# Editing a helical minibinder against CheY

The surface this binder covers is the exposed side of one helix, plus a nearby loop and the start of another helix. It has a hydrophobic middle with charged residues at the edges, and it belongs to CheY, the response regulator of bacterial chemotaxis.

Target sequence: MTPSTILVIEDESAIQELISVNLQLAGHNQLVATSAEEALSLLNEARPDLILLDWQLPGMSGIEFARHVKNNLLTRNVPIIMLSARSDLQDKITGLEAGADDYICKPFSPRELITRIKTVLHRREQLSDACD

Starting binder, 69 residues: SDEERLRIYKEEYEPLYEDDLAELEAKRDSSEGEEREAYAEDVEDYRELLRHFREKIRRLEEKIRRERQ

The two are predicted to dock like this:
Amino acid sequence: MTPSTILVIEDESAIQELISVNLQLAGHNQLVATSAEEALSLLNEARPDLILLDWQLPGMSGIEFARHVKNNLLTRNVPIIMLSARSDLQDKITGLEAGADDYICKPFSPRELITRIKTVLHRREQLSDACD
Amino acid sequence: SDEERLRIYKEEYEPLYEDDLAELEAKRDSSEGEEREAYAEDVEDYRELLRHFREKIRRLEEKIRRERQ
């Protein structure tokens, strides 16, 4: 079994550390960035299986980052889950319209986080098999 | 800060871990056969996860106390 690599883009260290522990225990590898610019640099060197992306980042926003990823042919197929303290319907729609595959509100259930990652990765795997 | 990190863990996330465990326990108790066995395994895994998280909180509390000396 090849572990999935998750790129985590989160500037709040408490939340980033919580995410890291849960990803490690779920058997995922991770790449960590605290800004969109750092994340773009990492994407030049590696292709994660999924991006976990905070909406509110210093500098380039998570929405702007999501659009950048989806407009780049090398990265557009990497699924994105947005994390945000905003829970209203309009913000969720805005994130999904920018190309996010799912949206999770903070504070989040750690089990919900892992389950949604699993679901998104399974959906990506099923699309790869759809050539049948 | 360490104090804000502690607040986030204890006030915002620890209750969510506890809720997750309680939900898994309820699903185990209402299930039978293979489904019950799967939930029982999830319960045990999640108890271990919560134990590690609480240990992280305890160590952070000790760090804050030590820094105040």

Nothing here is measured in a lab: a model predicts both the structures and the effect of every change.

The binder starts with two helices against the target. Its Tyr13, Leu16, Leu49 and Phe53 cover hydrophobic residues, Arg5 and Lys56 pair with target Glu17, and Asp20 and Tyr46 hydrogen-bond to the backbone of target Arg111. Each mutant is made from the best design so far, called the reference, and compared with it.

## Y9R and D45E

With Y9R and D45E, the design ranks better. Binder Tyr9 hydrogen-bonds to the backbone of target Ala14; the arginine gives up that bond, stays against Ala14 and adds a salt bridge to target Glu17. Binder Arg5 switches its own salt bridge from Glu17 to target Glu12. On the second helix, Glu45 reaches target Leu25, whereas the shorter Asp45 has no steady partner.

Pairing two target acids with arginines plausibly helps, though neither edit is tested alone. Both carry forward into the new reference.

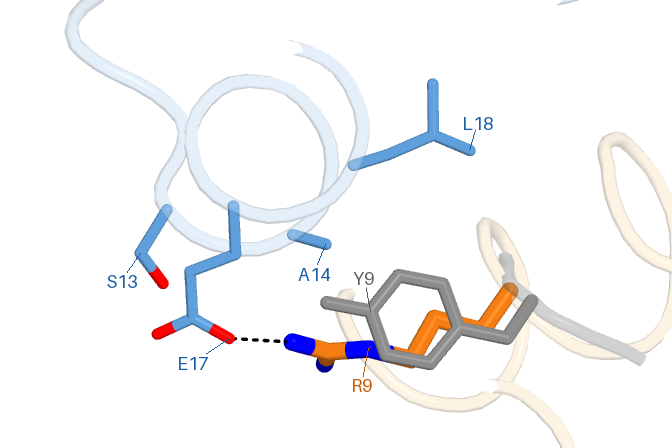
Y9R beside target Ser13, Ala14, Glu17 and Leu18, with the old side chain gray, the new one orange and target residues blue. Only one of the repeated predictions is pictured each time, with dashes for its possible hydrogen bonds; a bond that most other predictions lack is treated as absent in the text.

## I8F and D20R

The I8F, D20R mutant is far less likely to bind, by the model, which cannot place it with confidence. In the reference, binder Ile8 touches target Glu12, Ala14 and Ile15, while Asp20 hydrogen-bonds to target Ser109 and the Arg111 backbone. Arginine cannot accept hydrogen bonds as a carboxylate does and may repel Arg111. The bulkier Phe8 could also contribute.

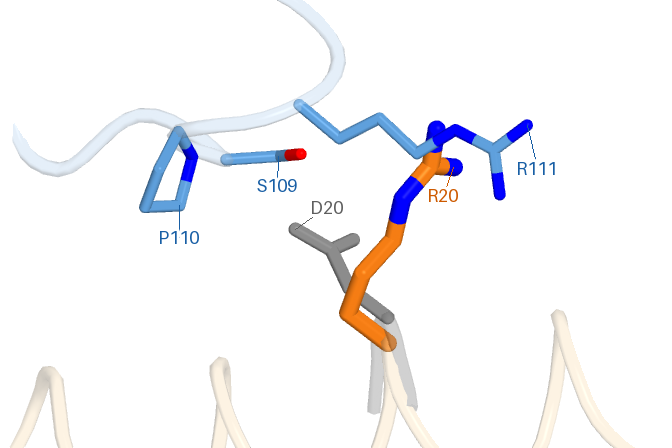
D20R laid onto the reference pose, near target Ser109, Pro110 and Arg111.

## E12M and Y46M

Together, E12M and Y46M are computed to be very unfavorable, and no reliable arrangement emerges. Binder Glu12 ordinarily rests against target Pro107, and Tyr46 hydrogen-bonds to the backbone of target Arg111. Methionine has no hydroxyl to keep that bond, a likely cost that cannot be separated from the change at position 12.

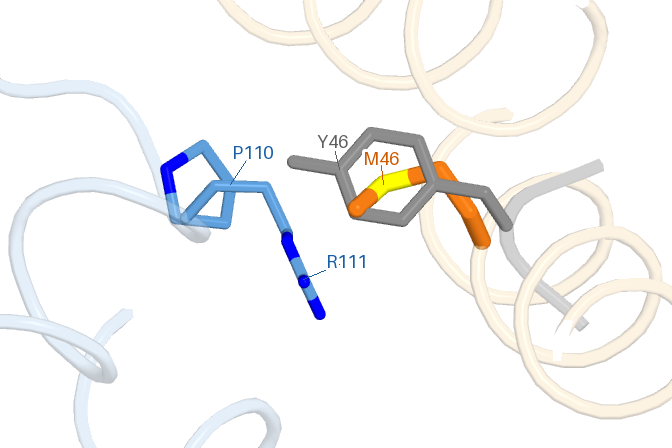
Y46M with target Pro110 and Arg111.

## Y13I and K56M

The modelled interaction gets stronger with Y13I and K56M. Binder Tyr13 lies across target Ile15, Leu18, Pro107 and Phe108, while the smaller isoleucine meets Glu17 and Leu18. On the second helix, position 56 trades a salt bridge with target Glu17 for methionine contacts with target Val21, Gln24 and Leu25.

The whole binder shifts. Its Arg5 leaves target Glu12, Ser13 and Ala14 to pair with Glu17 again, and its Ile8 also reaches Glu17. A reasonable reading is that a smaller residue at 13 and a flexible, nonpolar one at 56 let the binder settle along the target helix. This mutant becomes the reference.

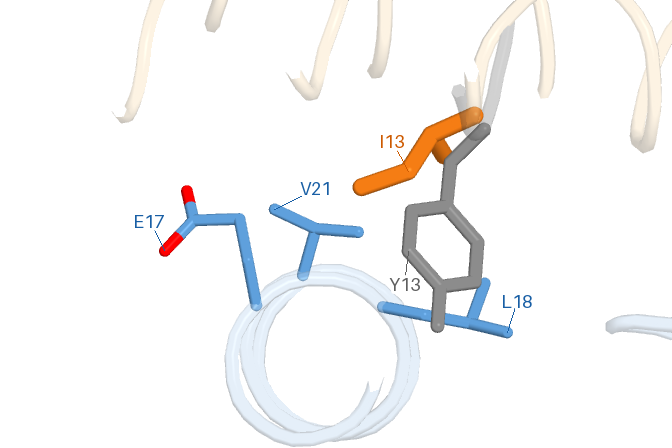
Y13I near target Glu17, Leu18 and Val21, with the old binder laid onto the new pose.

## R5H and I13R

Combining R5H with I13R ranks far worse and leaves the binder's position uncertain. Histidine is shorter than Arg5 and mostly neutral, so it probably loses the salt bridge to target Glu17. Arg13 might pair with that acid, but it also brings a charge to where Ile13 covers target Leu18.

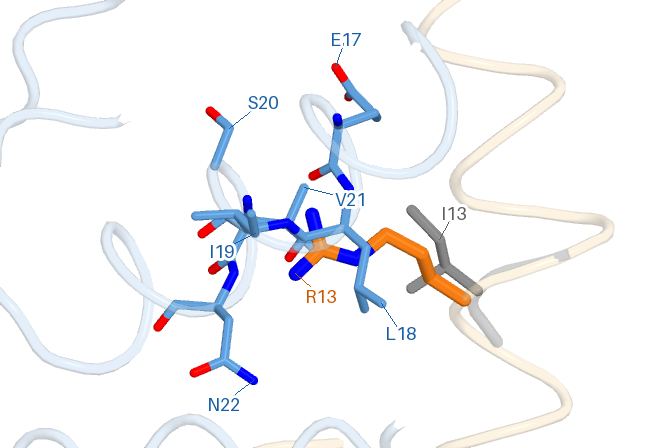
I13R laid onto the reference pose, beside target residues Glu17 through Asn22.

## R9H and I13F

R9H plus I13F is predicted to destabilize the complex severely. In the reference, binder Arg9 pairs with target Glu17 and leans on Val21, and Ile13 sits against target Glu17 and Leu18. Histidine may lack the necessary reach and charge, and a ring at 13 may crowd the shifted interface, but there is no trustworthy mutant structure to check.

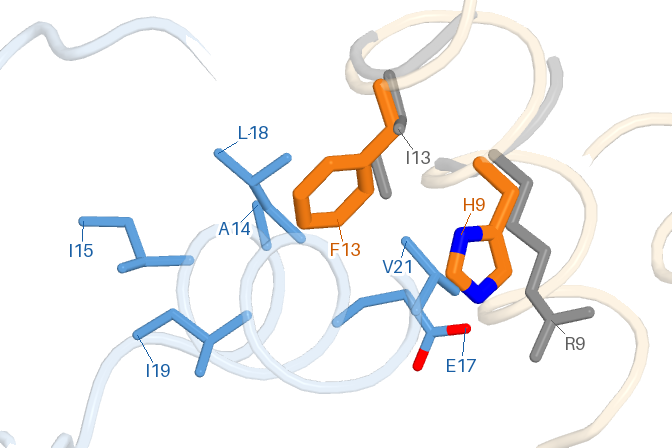
I13F and R9H laid onto the reference pose, with target residues including Ala14, Glu17, Leu18 and Val21.

## S1G and Y17F

S1G with Y17F ranks about the same, so neither is kept. Binder position 1 has no steady target contact either way. Phe17 retains the tyrosine's contacts with target Val21, Leu25 and Pro110 but loses its hydrogen bond to Asn22. A salt bridge from binder Asp42 to target Arg111 also disappears. Both polar links appear dispensable while the ring stays in place.

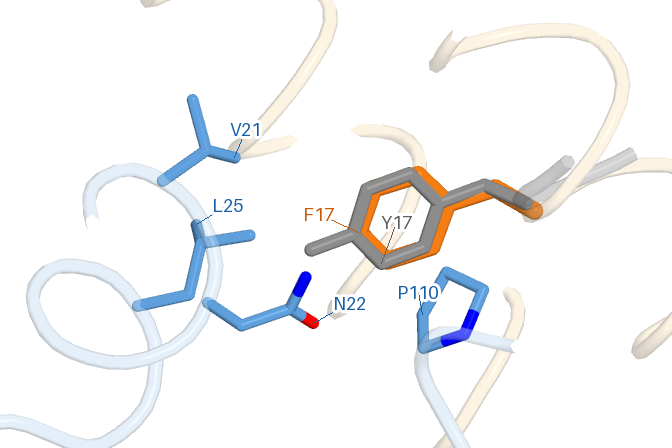
Y17F among target Val21, Asn22, Leu25 and Pro110.

## E32Q and A40V

Predicted binding is essentially unchanged by E32Q and A40V, and the reference stands. Binder position 32 is in a loop and position 40 is on the second helix. Neither engages the target steadily before or after, which fits the outcome.

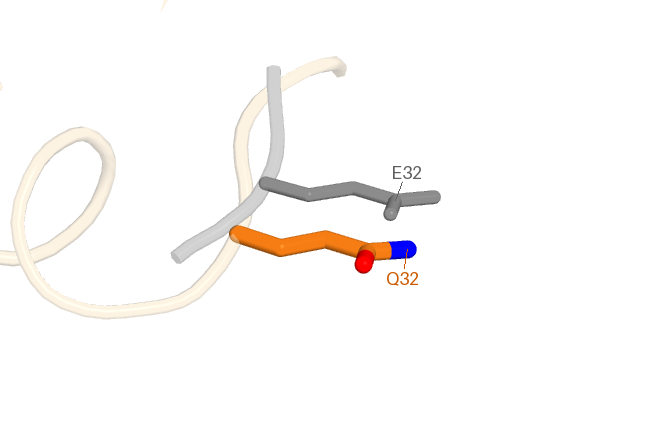
E32Q, with no target residue close enough to draw.

## L24K and L49E

The modelled interaction gets much weaker with L24K and L49E, and the binder has no clear placement. Binder Leu24 lies against target Arg111, where lysine would bring like charges together. Leu49 meets target Leu25, where glutamate would press a charge onto a nonpolar surface. Either mismatch could explain the loss.

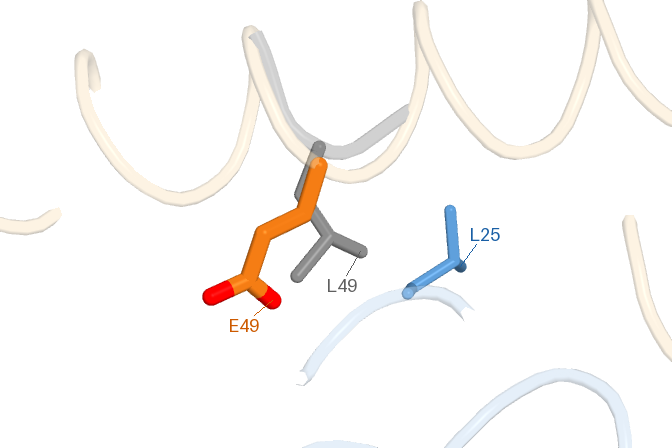
L49E laid onto the reference pose, next to target Leu25.

## Y17I and F53I

A mutant carrying Y17I and F53I ranks far worse. Both binder rings cover target Val21 and Leu25 in the reference, and Tyr17 also reaches target Pro110 and Asn22. Isoleucine is hydrophobic but shorter and branched near the backbone, so it probably covers less of this patch. The new contacts are too uncertain to read.

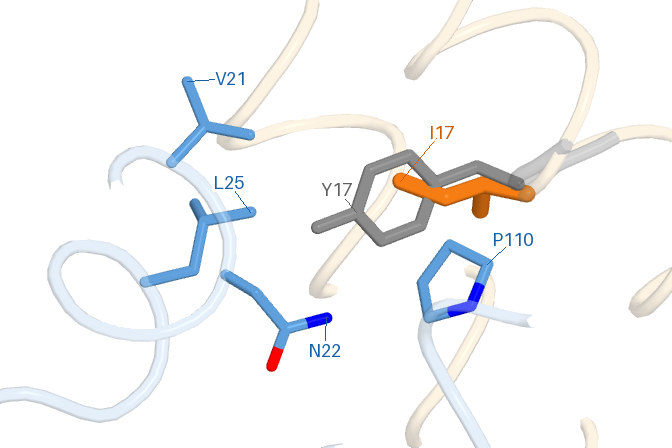
Y17I laid onto the reference pose, facing target Val21, Asn22, Leu25 and Pro110.

## L16V and L49F

By the model, L16V and L49F make binding much less likely, with no dependable docking. Binder Leu16 spans target Leu18 and Pro110, and valine may fall short of them. Phenylalanine may be too large where Leu49 meets target Leu25. Staying hydrophobic is apparently not enough at one or both positions.

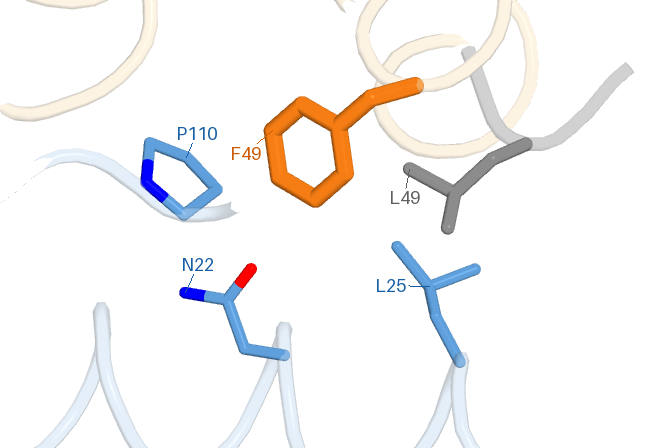
L49F near target Asn22, Leu25 and Pro110.

## I8F and L24D

Pairing I8F with L24D is computed to be strongly unfavorable, and the complex is poorly defined. Binder Ile8 fits against target Ala14 and Glu17, where a ring may be awkward. Aspartate at 24 looks complementary to target Arg111, but it removes leucine's nonpolar contact and is a poorer helix former. I8F has now appeared in two large losses, though never alone.

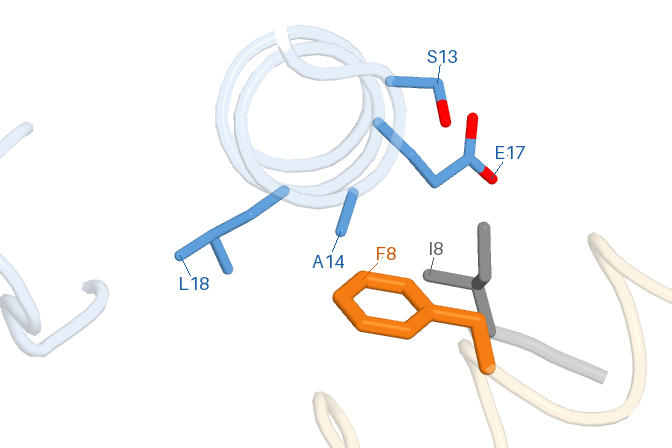
I8F beside target Ser13, Ala14, Glu17 and Leu18.

## R5N and D20M

R5N and D20M are predicted to destabilize the complex greatly, leaving its geometry unresolved. Asparagine cannot replace the salt bridge from binder Arg5 to target Glu17. Methionine is unlikely to reproduce Asp20's hydrogen bonds to target Ser109 and Arg111. The mutant presumably loses polar anchors at both ends of the interface.

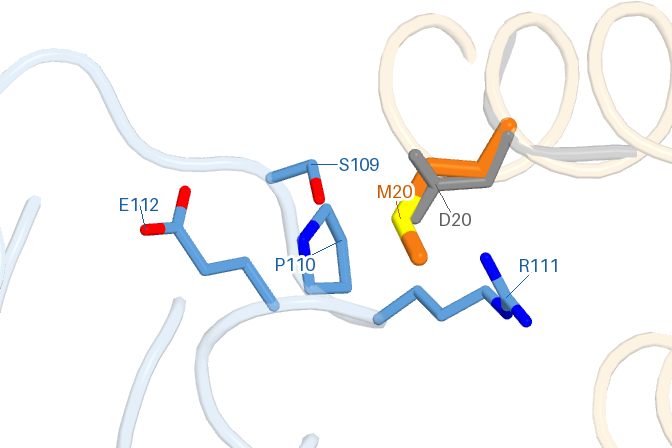
D20M laid onto the reference pose, by target Ser109, Pro110, Arg111 and Glu112.

## R9L and D20R

With R9L and D20R, the design ranks far worse and finds no convincing position. Leucine might preserve Arg9's contact with target Val21, but not its salt bridge to Glu17. D20R again puts a positive charge by target Arg111. Every replacement of binder Asp20 so far accompanies a large drop, always alongside another edit.

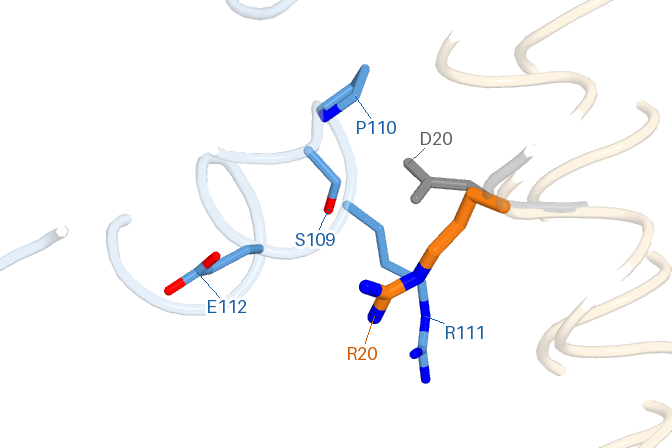
D20R laid onto the reference pose, with target residues Ser109 through Glu112.

## Y17F and M56K

The modelled interaction becomes far weaker under Y17F and M56K. Binder Phe17 keeps target Leu25 and Pro110 but loses Val21 and the Asn22 hydrogen bond. Lys56 hydrogen-bonds to target Gln24 and touches Leu25, yet it lacks methionine's contact with Val21 and does not recover its earlier salt bridge to Glu17.

Since Y17F is tolerated alongside S1G, M56K is the likelier cause, perhaps compounded by the missing hydroxyl. Covering target Val21 seems to matter in the shifted pose.

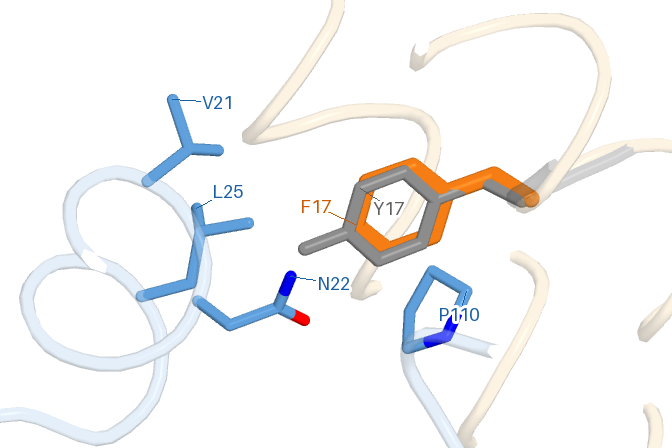
Y17F with target Val21, Asn22, Leu25 and Pro110.

## R9K and Y17L

The R9K, Y17L mutant is much less likely to bind, by the model, and its contacts cannot be assigned. Lysine keeps the charge that binder Arg9 offers target Glu17, though with less reach. Leucine removes the flat ring lying over target Val21, Leu25 and Pro110. That fits a preference for an aromatic at 17, without clearing R9K.

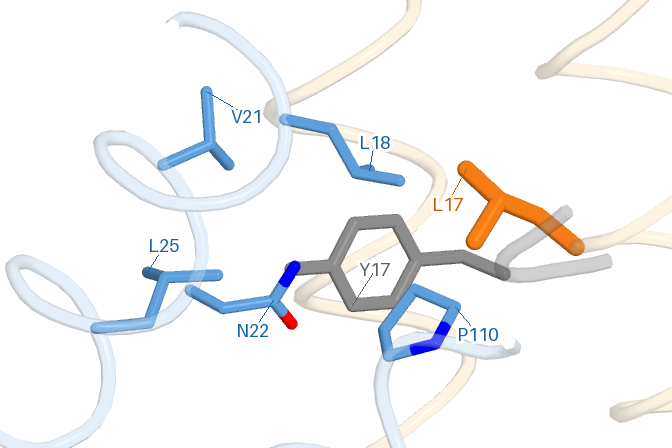
Y17L among target Leu18, Val21, Asn22, Leu25 and Pro110.

## I13L and L24F

I13L and L24F are computed to be highly unfavorable. Leucine only moves the branch point of binder Ile13, which faces target Glu17 and Leu18, while Phe24 adds bulk by target Arg111. Aromatic rings often sit well against arginine, so the reference contacts do not readily explain this result, and the mutant yields no reliable pose.

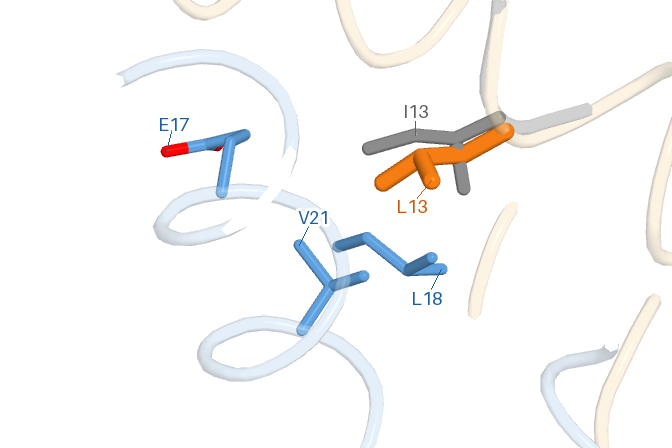
I13L laid onto the reference pose, near target Glu17, Leu18 and Val21.

## I8H and Y46L

Introducing I8H and Y46L makes the design rank far worse, with its placement in doubt. Histidine puts a polar ring where binder Ile8 meets target Ala14 and Glu17. Leucine cannot make Tyr46's hydrogen bond to the target Arg111 backbone. As with Y46M, that bond is a plausible but unisolated cause.

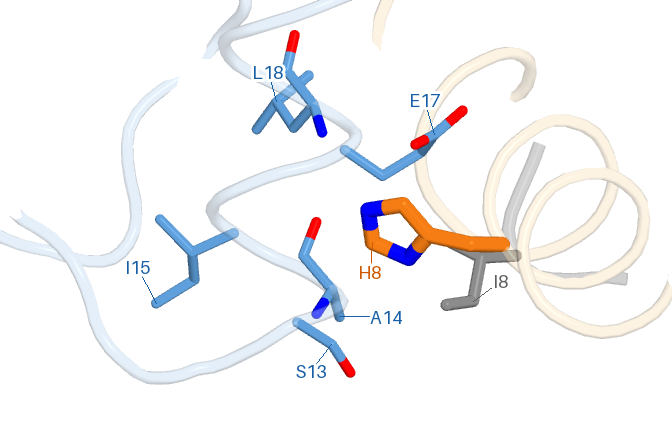
I8H laid onto the reference pose, beside target residues including Ser13, Ala14 and Glu17.

## L24D and F53V

L24D together with F53V is predicted to destabilize the complex sharply, and no well-defined interface remains. Valine is much smaller than binder Phe53 and probably leaves target Val21 and Leu25 partly uncovered. Whatever attraction Asp24 has for target Arg111, it does not rescue this mutant either.

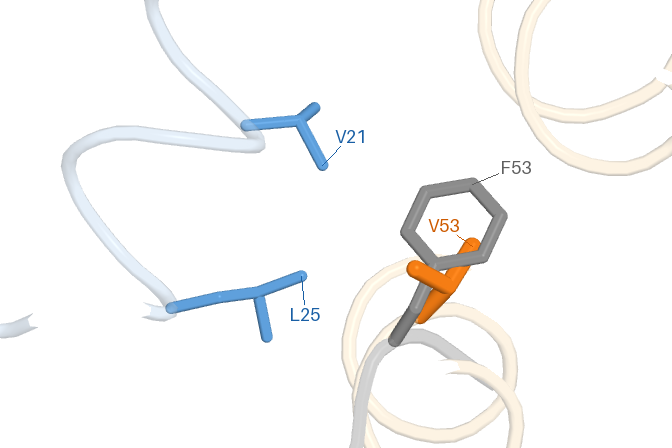
F53V facing target Val21 and Leu25.

## The resulting design

The best design overall is the reference established by Y13I and K56M, which also carries Y9R and D45E. It ranks far better than the start, and its interface is predicted with confidence.

Final sequence: SDEERLRIRKEEIEPLYEDDLAELEAKRDSSEGEEREAYAEDVEEYRELLRHFREMIRRLEEKIRRERQ

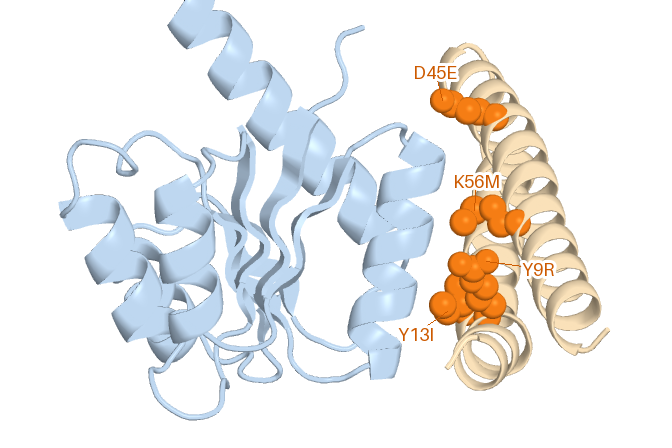
The whole final complex, with the target pale blue, the binder pale orange and side chains that differ from the start as orange spheres.

## What CheY wants from a binder

The predictions favor a closely fitted hydrophobic center between two polar anchors. Because the edits come in pairs, the preferences at individual positions are inferences.

In the center, target Leu18, Val21, Leu25 and Pro110 are best covered by binder Ile13, Leu16, Leu49 and Met56, with aromatic rings at 17 and 53. The ring at 17 appears to matter more than its hydroxyl. At one end, the model favors arginines at binder positions 5 and 9 around target Glu17, with Ile8 against target Ala14. At the other, it favors binder Asp20 hydrogen-bonding to target Ser109 and the Arg111 backbone, supported by Tyr46 and Leu24. Binder positions 1, 32 and 40 tolerate the edits tried, and Glu45 has no steady contact in the final complex.

The predictions argue against putting charges at binder positions 13, 49 or 56 in this pose, adding positive residues opposite target Arg111, or replacing the rings at 17, 46 and 53 with aliphatic side chains. Even swaps among hydrophobic residues accompany large predicted losses, so side-chain shape deserves as much attention as polarity.